Designing a minibinder against retinoblastoma-binding protein 5

The target was an arthropod retinoblastoma-binding protein 5, or possibly one domain of it. Its site consisted of short strands and adjoining loops with a mix of charged and hydrophobic side chains.

Target sequence: MNLELLESFGQNYPEEFDGTLDCISRAVTCTFNRKGTLLAVGCNDGRVVIWDFLTRGIAKIISAHVHPVCSVSWSRDGRRLVSACTDNTVTVWHVLSGECQHRYRFPSPILKVQFCPRGRGSILVCPLKHAPVVVTLDEGHRVLPVDDDGDLNIIATFDRRGRYIYTGNARGRVLVLQASDFKETRTICTPHLHLLRMMR

Starting binder, 78 residues: MPRTLEPGVDSIFAFQYRAGDPEGEARALEQARALVAAFEEQARRRGLRLVASISFSESDSPDATRRAVQLSARLEPR

Predicted structure:
Amino acid sequence: MNLELLESFGQNYPEEFDGTLDCISRAVTCTFNRKGTLLAVGCNDGRVVIWDFLTRGIAKIISAHVHPVCSVSWSRDGRRLVSACTDNTVTVWHVLSGECQHRYRFPSPILKVQFCPRGRGSILVCPLKHAPVVVTLDEGHRVLPVDDDGDLNIIATFDRRGRYIYTGNARGRVLVLQASDFKETRTICTPHLHLLRMMR
Amino acid sequence: MPRTLEPGVDSIFAFQYRAGDPEGEARALEQARALVAAFEEQARRRGLRLVASISFSESDSPDATRRAVQLSARLEPR
């Protein structure tokens, strides 16, 4: 999160940004929707705050969790958010109503959650020390096939169009899977620092 | 010691084994089935219904050596 940018806004509108200042100090993670008009902020107190850049104010506050929110992601159509909490849960929210639509518990803390960019209702979840999992709402889950038993931390991401899933480990090995059937299409060996950049 | 399930929350489990290891596969499946049986008893004692599924992870890739028995479980009202 870029706190410098948000603080510069506060200099001109102190009363307008009081809630924003509280959100910044408690922020753990944030992400824009696909259009770049809404910012979802996961907070260390368990809230998910949605900032609307068009109205320049808080559009919604979801009292999502009671423990820190460590990852958030927008659905392609912007109607849903997924949030991961440090209590090992992943929860899907309907943005307008603020209601929980689905909740999942994993055996370990969550490193990352991500909606599929294609809008199929699939969510990529990266649990600590476990293989990444794709959860498809109302259907089930699929554990991604990883090729290295000795690497306890596997990070994954969809490509921009949601056709492929990139998986990587701390040794710099990258697998590229087709998102439709999880068949491996490519293996790339890169330095571990390059892997971290690619997973951002 | 199986965890207490929360009604309305899907609990997700994976029991990994190596491709070409029938003993590991059998052990992973046995672990999943034992957990389902424990959850069935938990549901019965609490007057709830267990909804669970067991499946195998799929991979056609010859380079992928890891497989998993996948389990999803939740409790619902009767």

The binder's first strand paired with the target's strand at Arg103 and Arg105, its third strand lay against target residues His141 to Val146, and the loop before that strand approached the target's Glu184. All structures and binding effects here were computed estimates, untested by experiment. Each variant put replacements into the current lead, the best binder up to that point, and was compared with it.

With glutamate 58 to arginine, predicted affinity rose, and this variant became the current lead. The loop residue Glu58 had formed a salt bridge with the target's Arg142, whereas Arg58 hardly reached that residue. Giving up a salt bridge would normally cost something, so these contacts did not explain the gain.

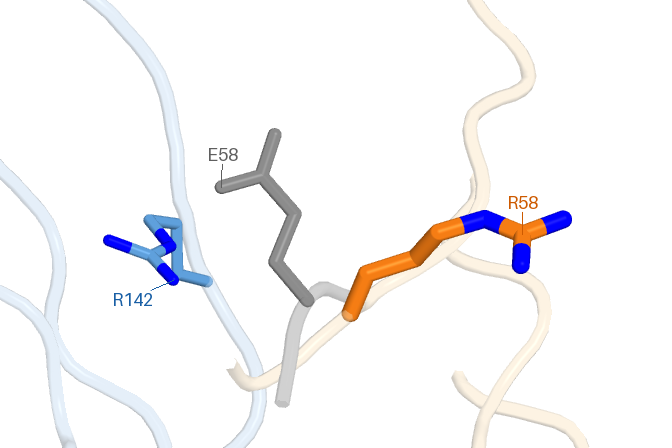
Glutamate 58 to arginine beside Arg142, with the old side chain gray, the new one orange and target residues blue. Here and below, any dashes link polar atoms that lie close in one sampled model; the description keeps to bonds found in a majority of the models.

The variant carrying glutamine 70 to leucine fell far short of the current lead in predicted binding. Gln70, in the third strand, had rested on the target's His141, Arg142 and Val143 and hydrogen-bonded to the Val143 backbone. Leucine's side chain cannot make that bond, which may have mattered in this background, but the complex could not be modeled reliably.

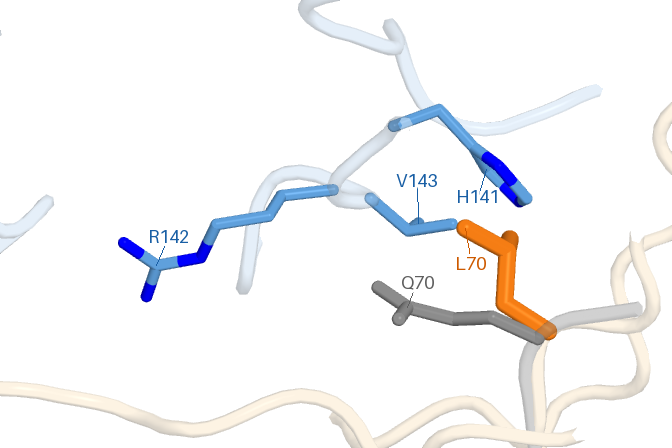
Glutamine 70 to leucine, laid onto the earlier pose, with target residues His141, Arg142 and Val143.

When glutamine 16 to lysine was introduced, the modeled complex was weaker. Gln16, in the first strand, had only grazed the target's Ala131, Val146 and Asp148. Lysine gained a hydrogen bond to the target's Lys129 backbone, but binder Ile12 lost its packing on Tyr104 and Ala68 lost Val143, possibly outweighing the new bond.

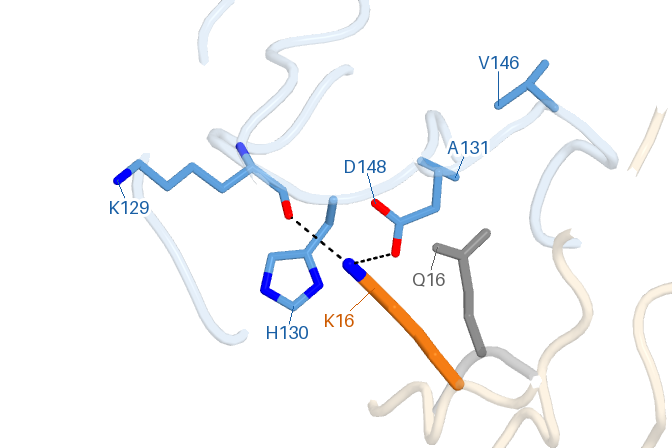
Glutamine 16 to lysine near target residues Lys129, Ala131, Val146 and Asp148.

With aspartate 63 to serine, predicted affinity rose sharply, and the replacement was kept. Asp63, in the loop, had a salt bridge to the target's Arg186 but sat close to the equally negative Glu184. Ser63 hydrogen-bonded to Glu184 through both backbone and side chain, while binder Ser61, Pro62 and Arg66 gained packing on Pro145, Glu184 and Leu152, respectively. Trading repulsion for a small hydrogen-bond donor probably let the loop settle.

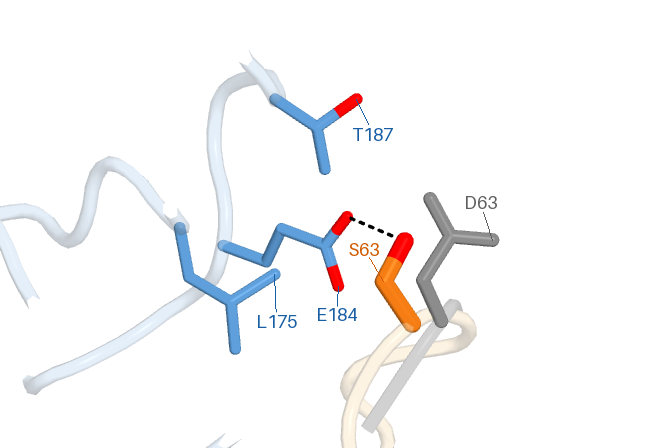
Aspartate 63 to serine near target residues Leu175, Glu184 and Thr187, with the old binder laid onto the new pose.

A binder with serine 63 to methionine was predicted to bind far less well than the current lead. Methionine lay against the target's Arg173 and gave up both bonds to Glu184, and the neighboring Ser61 and Pro62 lost their packing. New contacts from binder residues 55 and 70 apparently did not compensate.

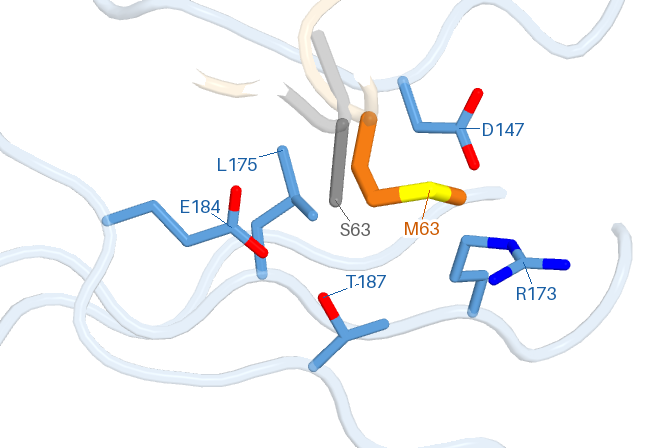
Serine 63 to methionine near target residues Arg173 and Glu184.

When glutamate 6 to aspartate and alanine 64 to valine were introduced together, the modeled complex was much weaker. Both loop residues kept their target partners, Asp6 in a salt bridge with Arg105 and Val64 against Pro145. However, binder Ser63 lost its backbone bond to Glu184 while gaining a bond to Thr187, and Ser61 and Pro62 lost their packing. Branched valine may have disturbed the loop, though neither replacement was tested alone.

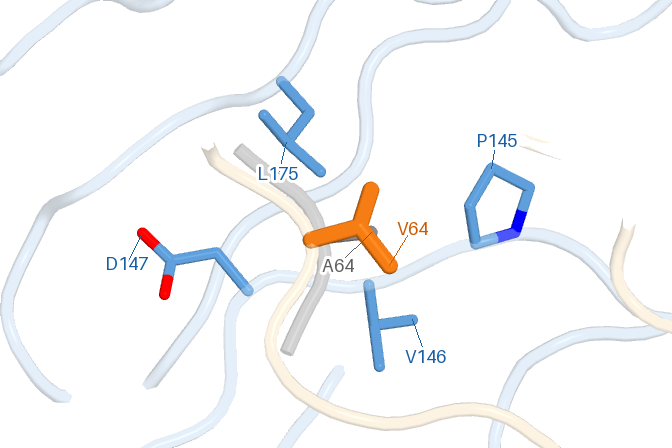
Alanine 64 to valine near target residues Pro145, Val146, Asp147 and Leu175.

With aspartate 10 to glycine, predicted affinity fell steeply. This first-strand position kept its backbone bonds to the target's Arg103 and Arg105 but no longer packed on Tyr104, and binder Arg66 lost its packing on Val146. Glycine's flexibility may also have loosened the strand.

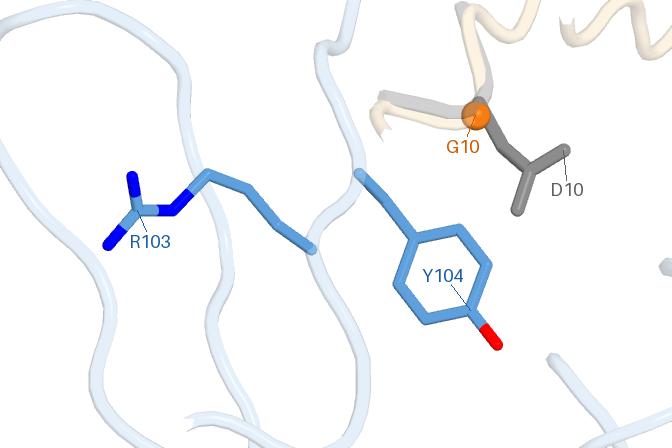
Aspartate 10 to glycine beside target residues Arg103 and Tyr104.

The variant with leucine 71 to phenylalanine roughly matched the current lead in predicted binding and was not kept. Either side chain at this third-strand position only brushed the target's His141. Contacts gained by binder Ser55 and Arg58 seemed to offset those lost by Ile12, Ser59 and Arg66.

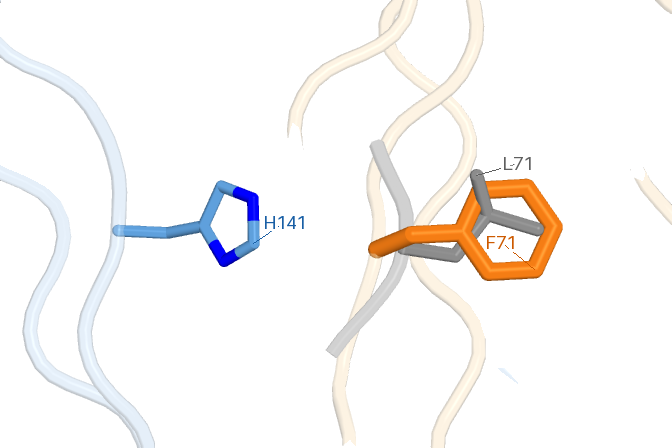
Leucine 71 to phenylalanine beside the target's His141.

When serine 63 to phenylalanine was introduced, the modeled complex was much weaker. The ring rested on the target's Arg173 and Thr187, but as with methionine, the bonds to Glu184 and the packing of binder Ser61 and Pro62 disappeared.

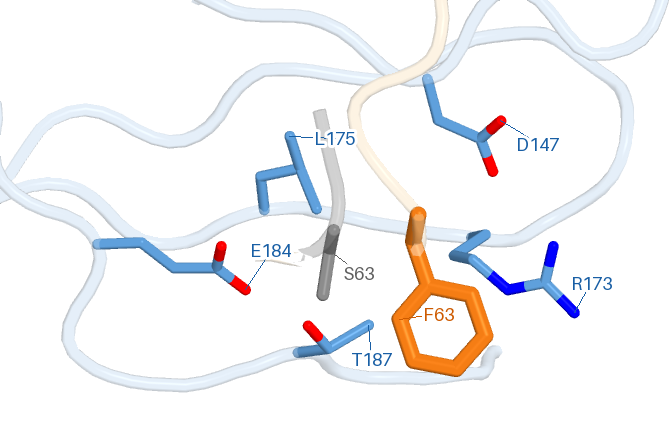
Serine 63 to phenylalanine near target residues Arg173, Glu184 and Thr187.

With serine 63 to arginine, predicted affinity dropped sharply. Arginine might have paired with the target's Glu184, but it lay on Leu175 and Thr187, close to the positive Arg173. The same loop contacts were lost again, suggesting that the position needed a small side chain more than an opposite charge.

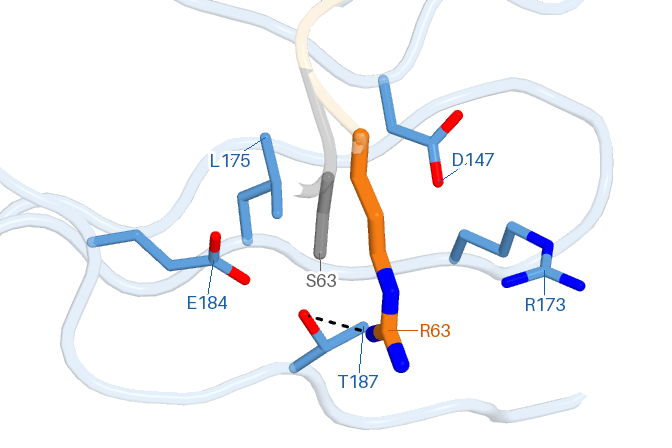
Serine 63 to arginine near target residues Arg173, Leu175, Glu184 and Thr187.

A binder carrying alanine 64 to leucine trailed the current lead in predicted binding. Alanine had touched the target's Pro145, and leucine also reached Leu175 and Glu184. Yet binder Ser59, Ser61 and Pro62 all lost packing, so the extra bulk probably helped one residue at the expense of its loop.

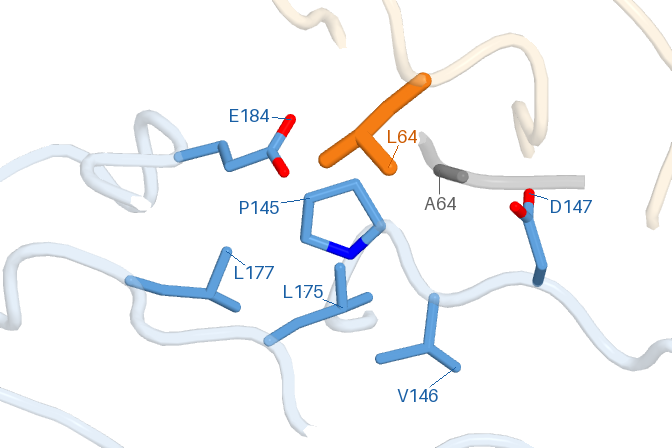
Alanine 64 to leucine near target residues Pro145, Leu175 and Glu184.

When glutamine 16 to glutamate and glutamine 70 to leucine were introduced together, the modeled complex was tighter, and both were carried forward. The binder shifted on the target. Where Gln16 had made only glancing contact, Glu16 hydrogen-bonded to the target's His130 and packed on Leu152. Leu70 gave up the backbone bond but lay on Val133, His141 and Val143, a largely hydrophobic patch suited to leucine. The same leucine had fared badly before Ser63 and Glu16 were present, so its effect seemed to depend on context, and neither replacement could take the credit alone.

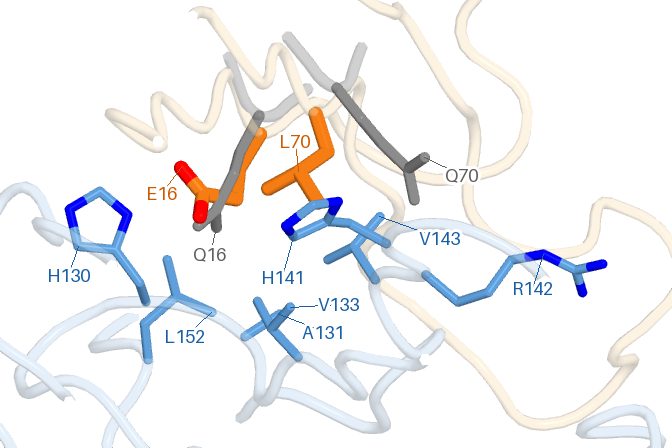
Glutamine 16 to glutamate and glutamine 70 to leucine, with target residues His130, Val133, His141, Val143 and Leu152.

With arginine 58 to tyrosine and leucine 70 to aspartate, predicted affinity fell a long way. In the current lead, Arg58 hydrogen-bonded to the target's Asp181 backbone and lay along Phe182 and Lys183. Tyrosine kept Phe182 but otherwise turned to Arg142. Asp70 bonded to the target's Val143 backbone but lost Val133 and put a charge on the hydrophobic patch. Either replacement could have been responsible.

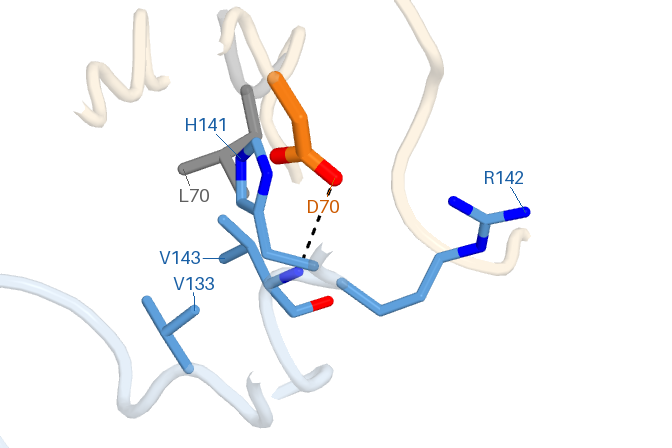
Leucine 70 to aspartate near target residues Val133, His141, Arg142 and Val143.

The variant returning arginine 58 to glutamate was predicted to bind far worse than the current lead, and no dependable pose emerged. Glutamate cannot donate arginine's hydrogen bond to the target's Asp181 backbone and might be repelled by that acidic residue.

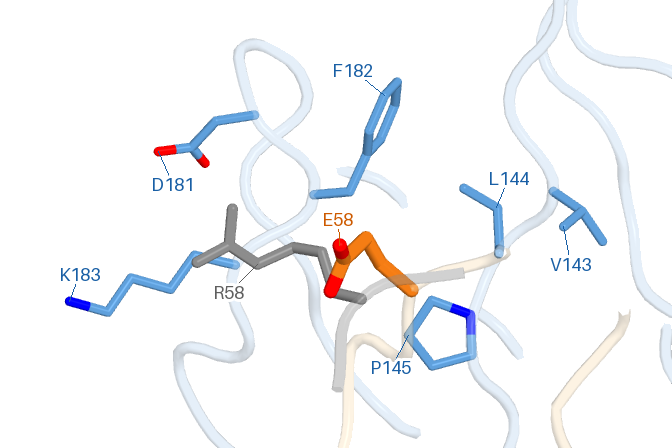
Arginine 58 to glutamate, laid onto the earlier pose, near target residues Asp181, Phe182 and Lys183.

When arginine 58 to valine and serine 63 to arginine were introduced, the predicted complex was much weaker, and its pose was uncertain. The pair removed the side chains that had bonded to the target's Asp181 and Glu184. Arg63 had already been costly alone, so valine's share was unclear.

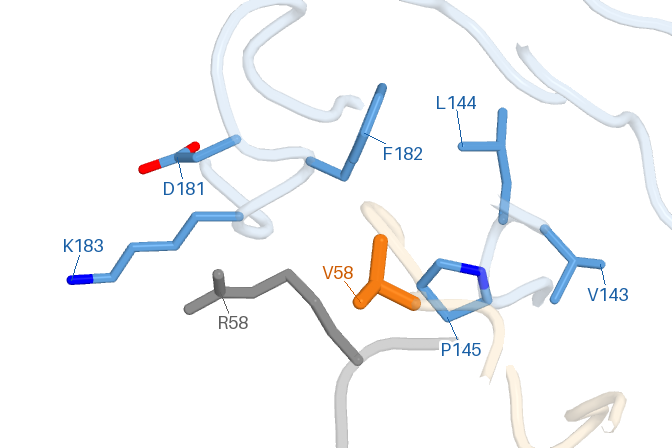
Arginine 58 to valine, laid onto the earlier pose, near target residues Asp181, Phe182 and Lys183.

With serine 55 to leucine and arginine 66 to alanine, predicted affinity fell heavily. Ser55, in the second strand, had bonded to the target's His141 backbone. Arg66, in the third, had paired with Val146 through the backbone and formed a salt bridge with Asp148. The binder now docked differently, with Leu55 on the target's Ala27, Val28 and Cys30 and Ala66 on Phe32 and Gly36. Losing one or both polar anchors may have released it from the site.

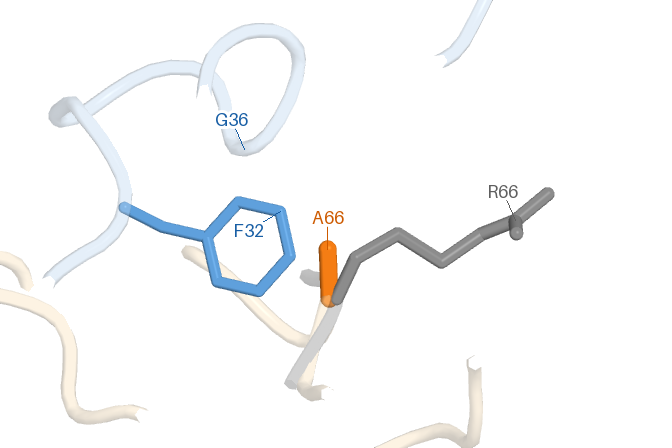
Arginine 66 to alanine near target residues Phe32 and Gly36, with the old binder laid onto the new pose.

A binder with serine 11 to glycine lagged far behind the current lead in predicted binding and could not be placed with confidence. Ser11 had scarcely touched the target's Arg105, so lost contact explained little. As at position 10, glycine may have destabilized the pairing strand.

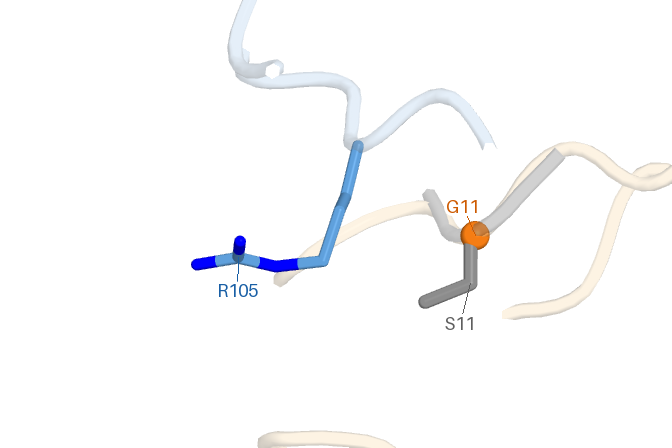
Serine 11 to glycine, laid onto the earlier pose, beside the target's Arg105.

When serine 11 to aspartate was introduced, predicted binding was essentially unchanged, and the current lead stayed. Asp11 packed on the target's Arg105 and formed a salt bridge with it, but binder Glu6 lost its own bridge to that residue. One ion pair apparently just replaced another.

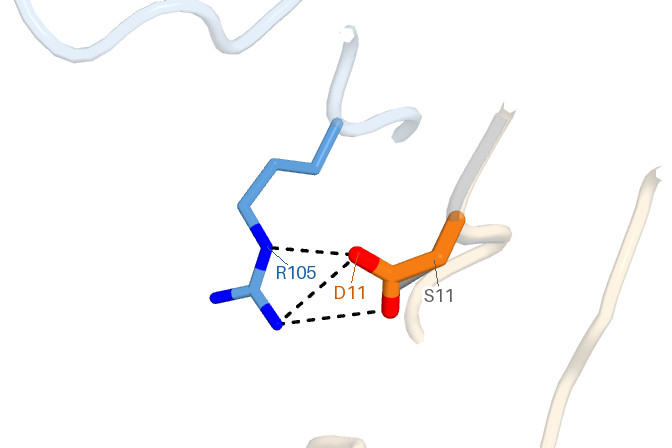
Serine 11 to aspartate beside the target's Arg105.

The best design overall combined glutamine 16 to glutamate, glutamate 58 to arginine, aspartate 63 to serine and glutamine 70 to leucine. It was predicted to bind far better than the start, with a confidently modeled interface.

Final binder: MPRTLEPGVDSIFAFEYRAGDPEGEARALEQARALVAAFEEQARRRGLRLVASISFSRSDSPSATRRAVLLSARLEPR

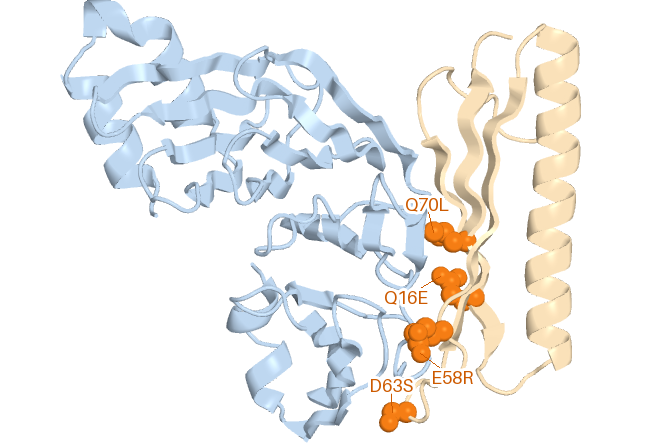
The whole final complex, with the target pale blue, the binder pale orange and side chains that differ from the start as orange spheres.

The predictions favored a binder whose Asp10 and Ile12 paired with the target's strand at Arg103 and Arg105 and covered Tyr104 and Phe106. Glycine at binder position 10 or 11 was best avoided, and a second acidic partner for Arg105 added no clear benefit. In the binder's loop, they favored arginine at 58 reaching the target's Asp181 to Lys183, a small neutral hydrogen-bond donor at 63 facing Glu184, and alanine at 64 against Pro145. Acid at 58 or 63 and bulk at 63 or 64 were disfavored.

The modeled interface also drew on binder Ser55 and Arg66 as polar anchors to the target's His141 and Asp148, although they were only replaced together. Leucine at 70, on the target's Val133 and Val143, was favored only in a design that also had Ser63 and had Glu16 reaching the target's His130.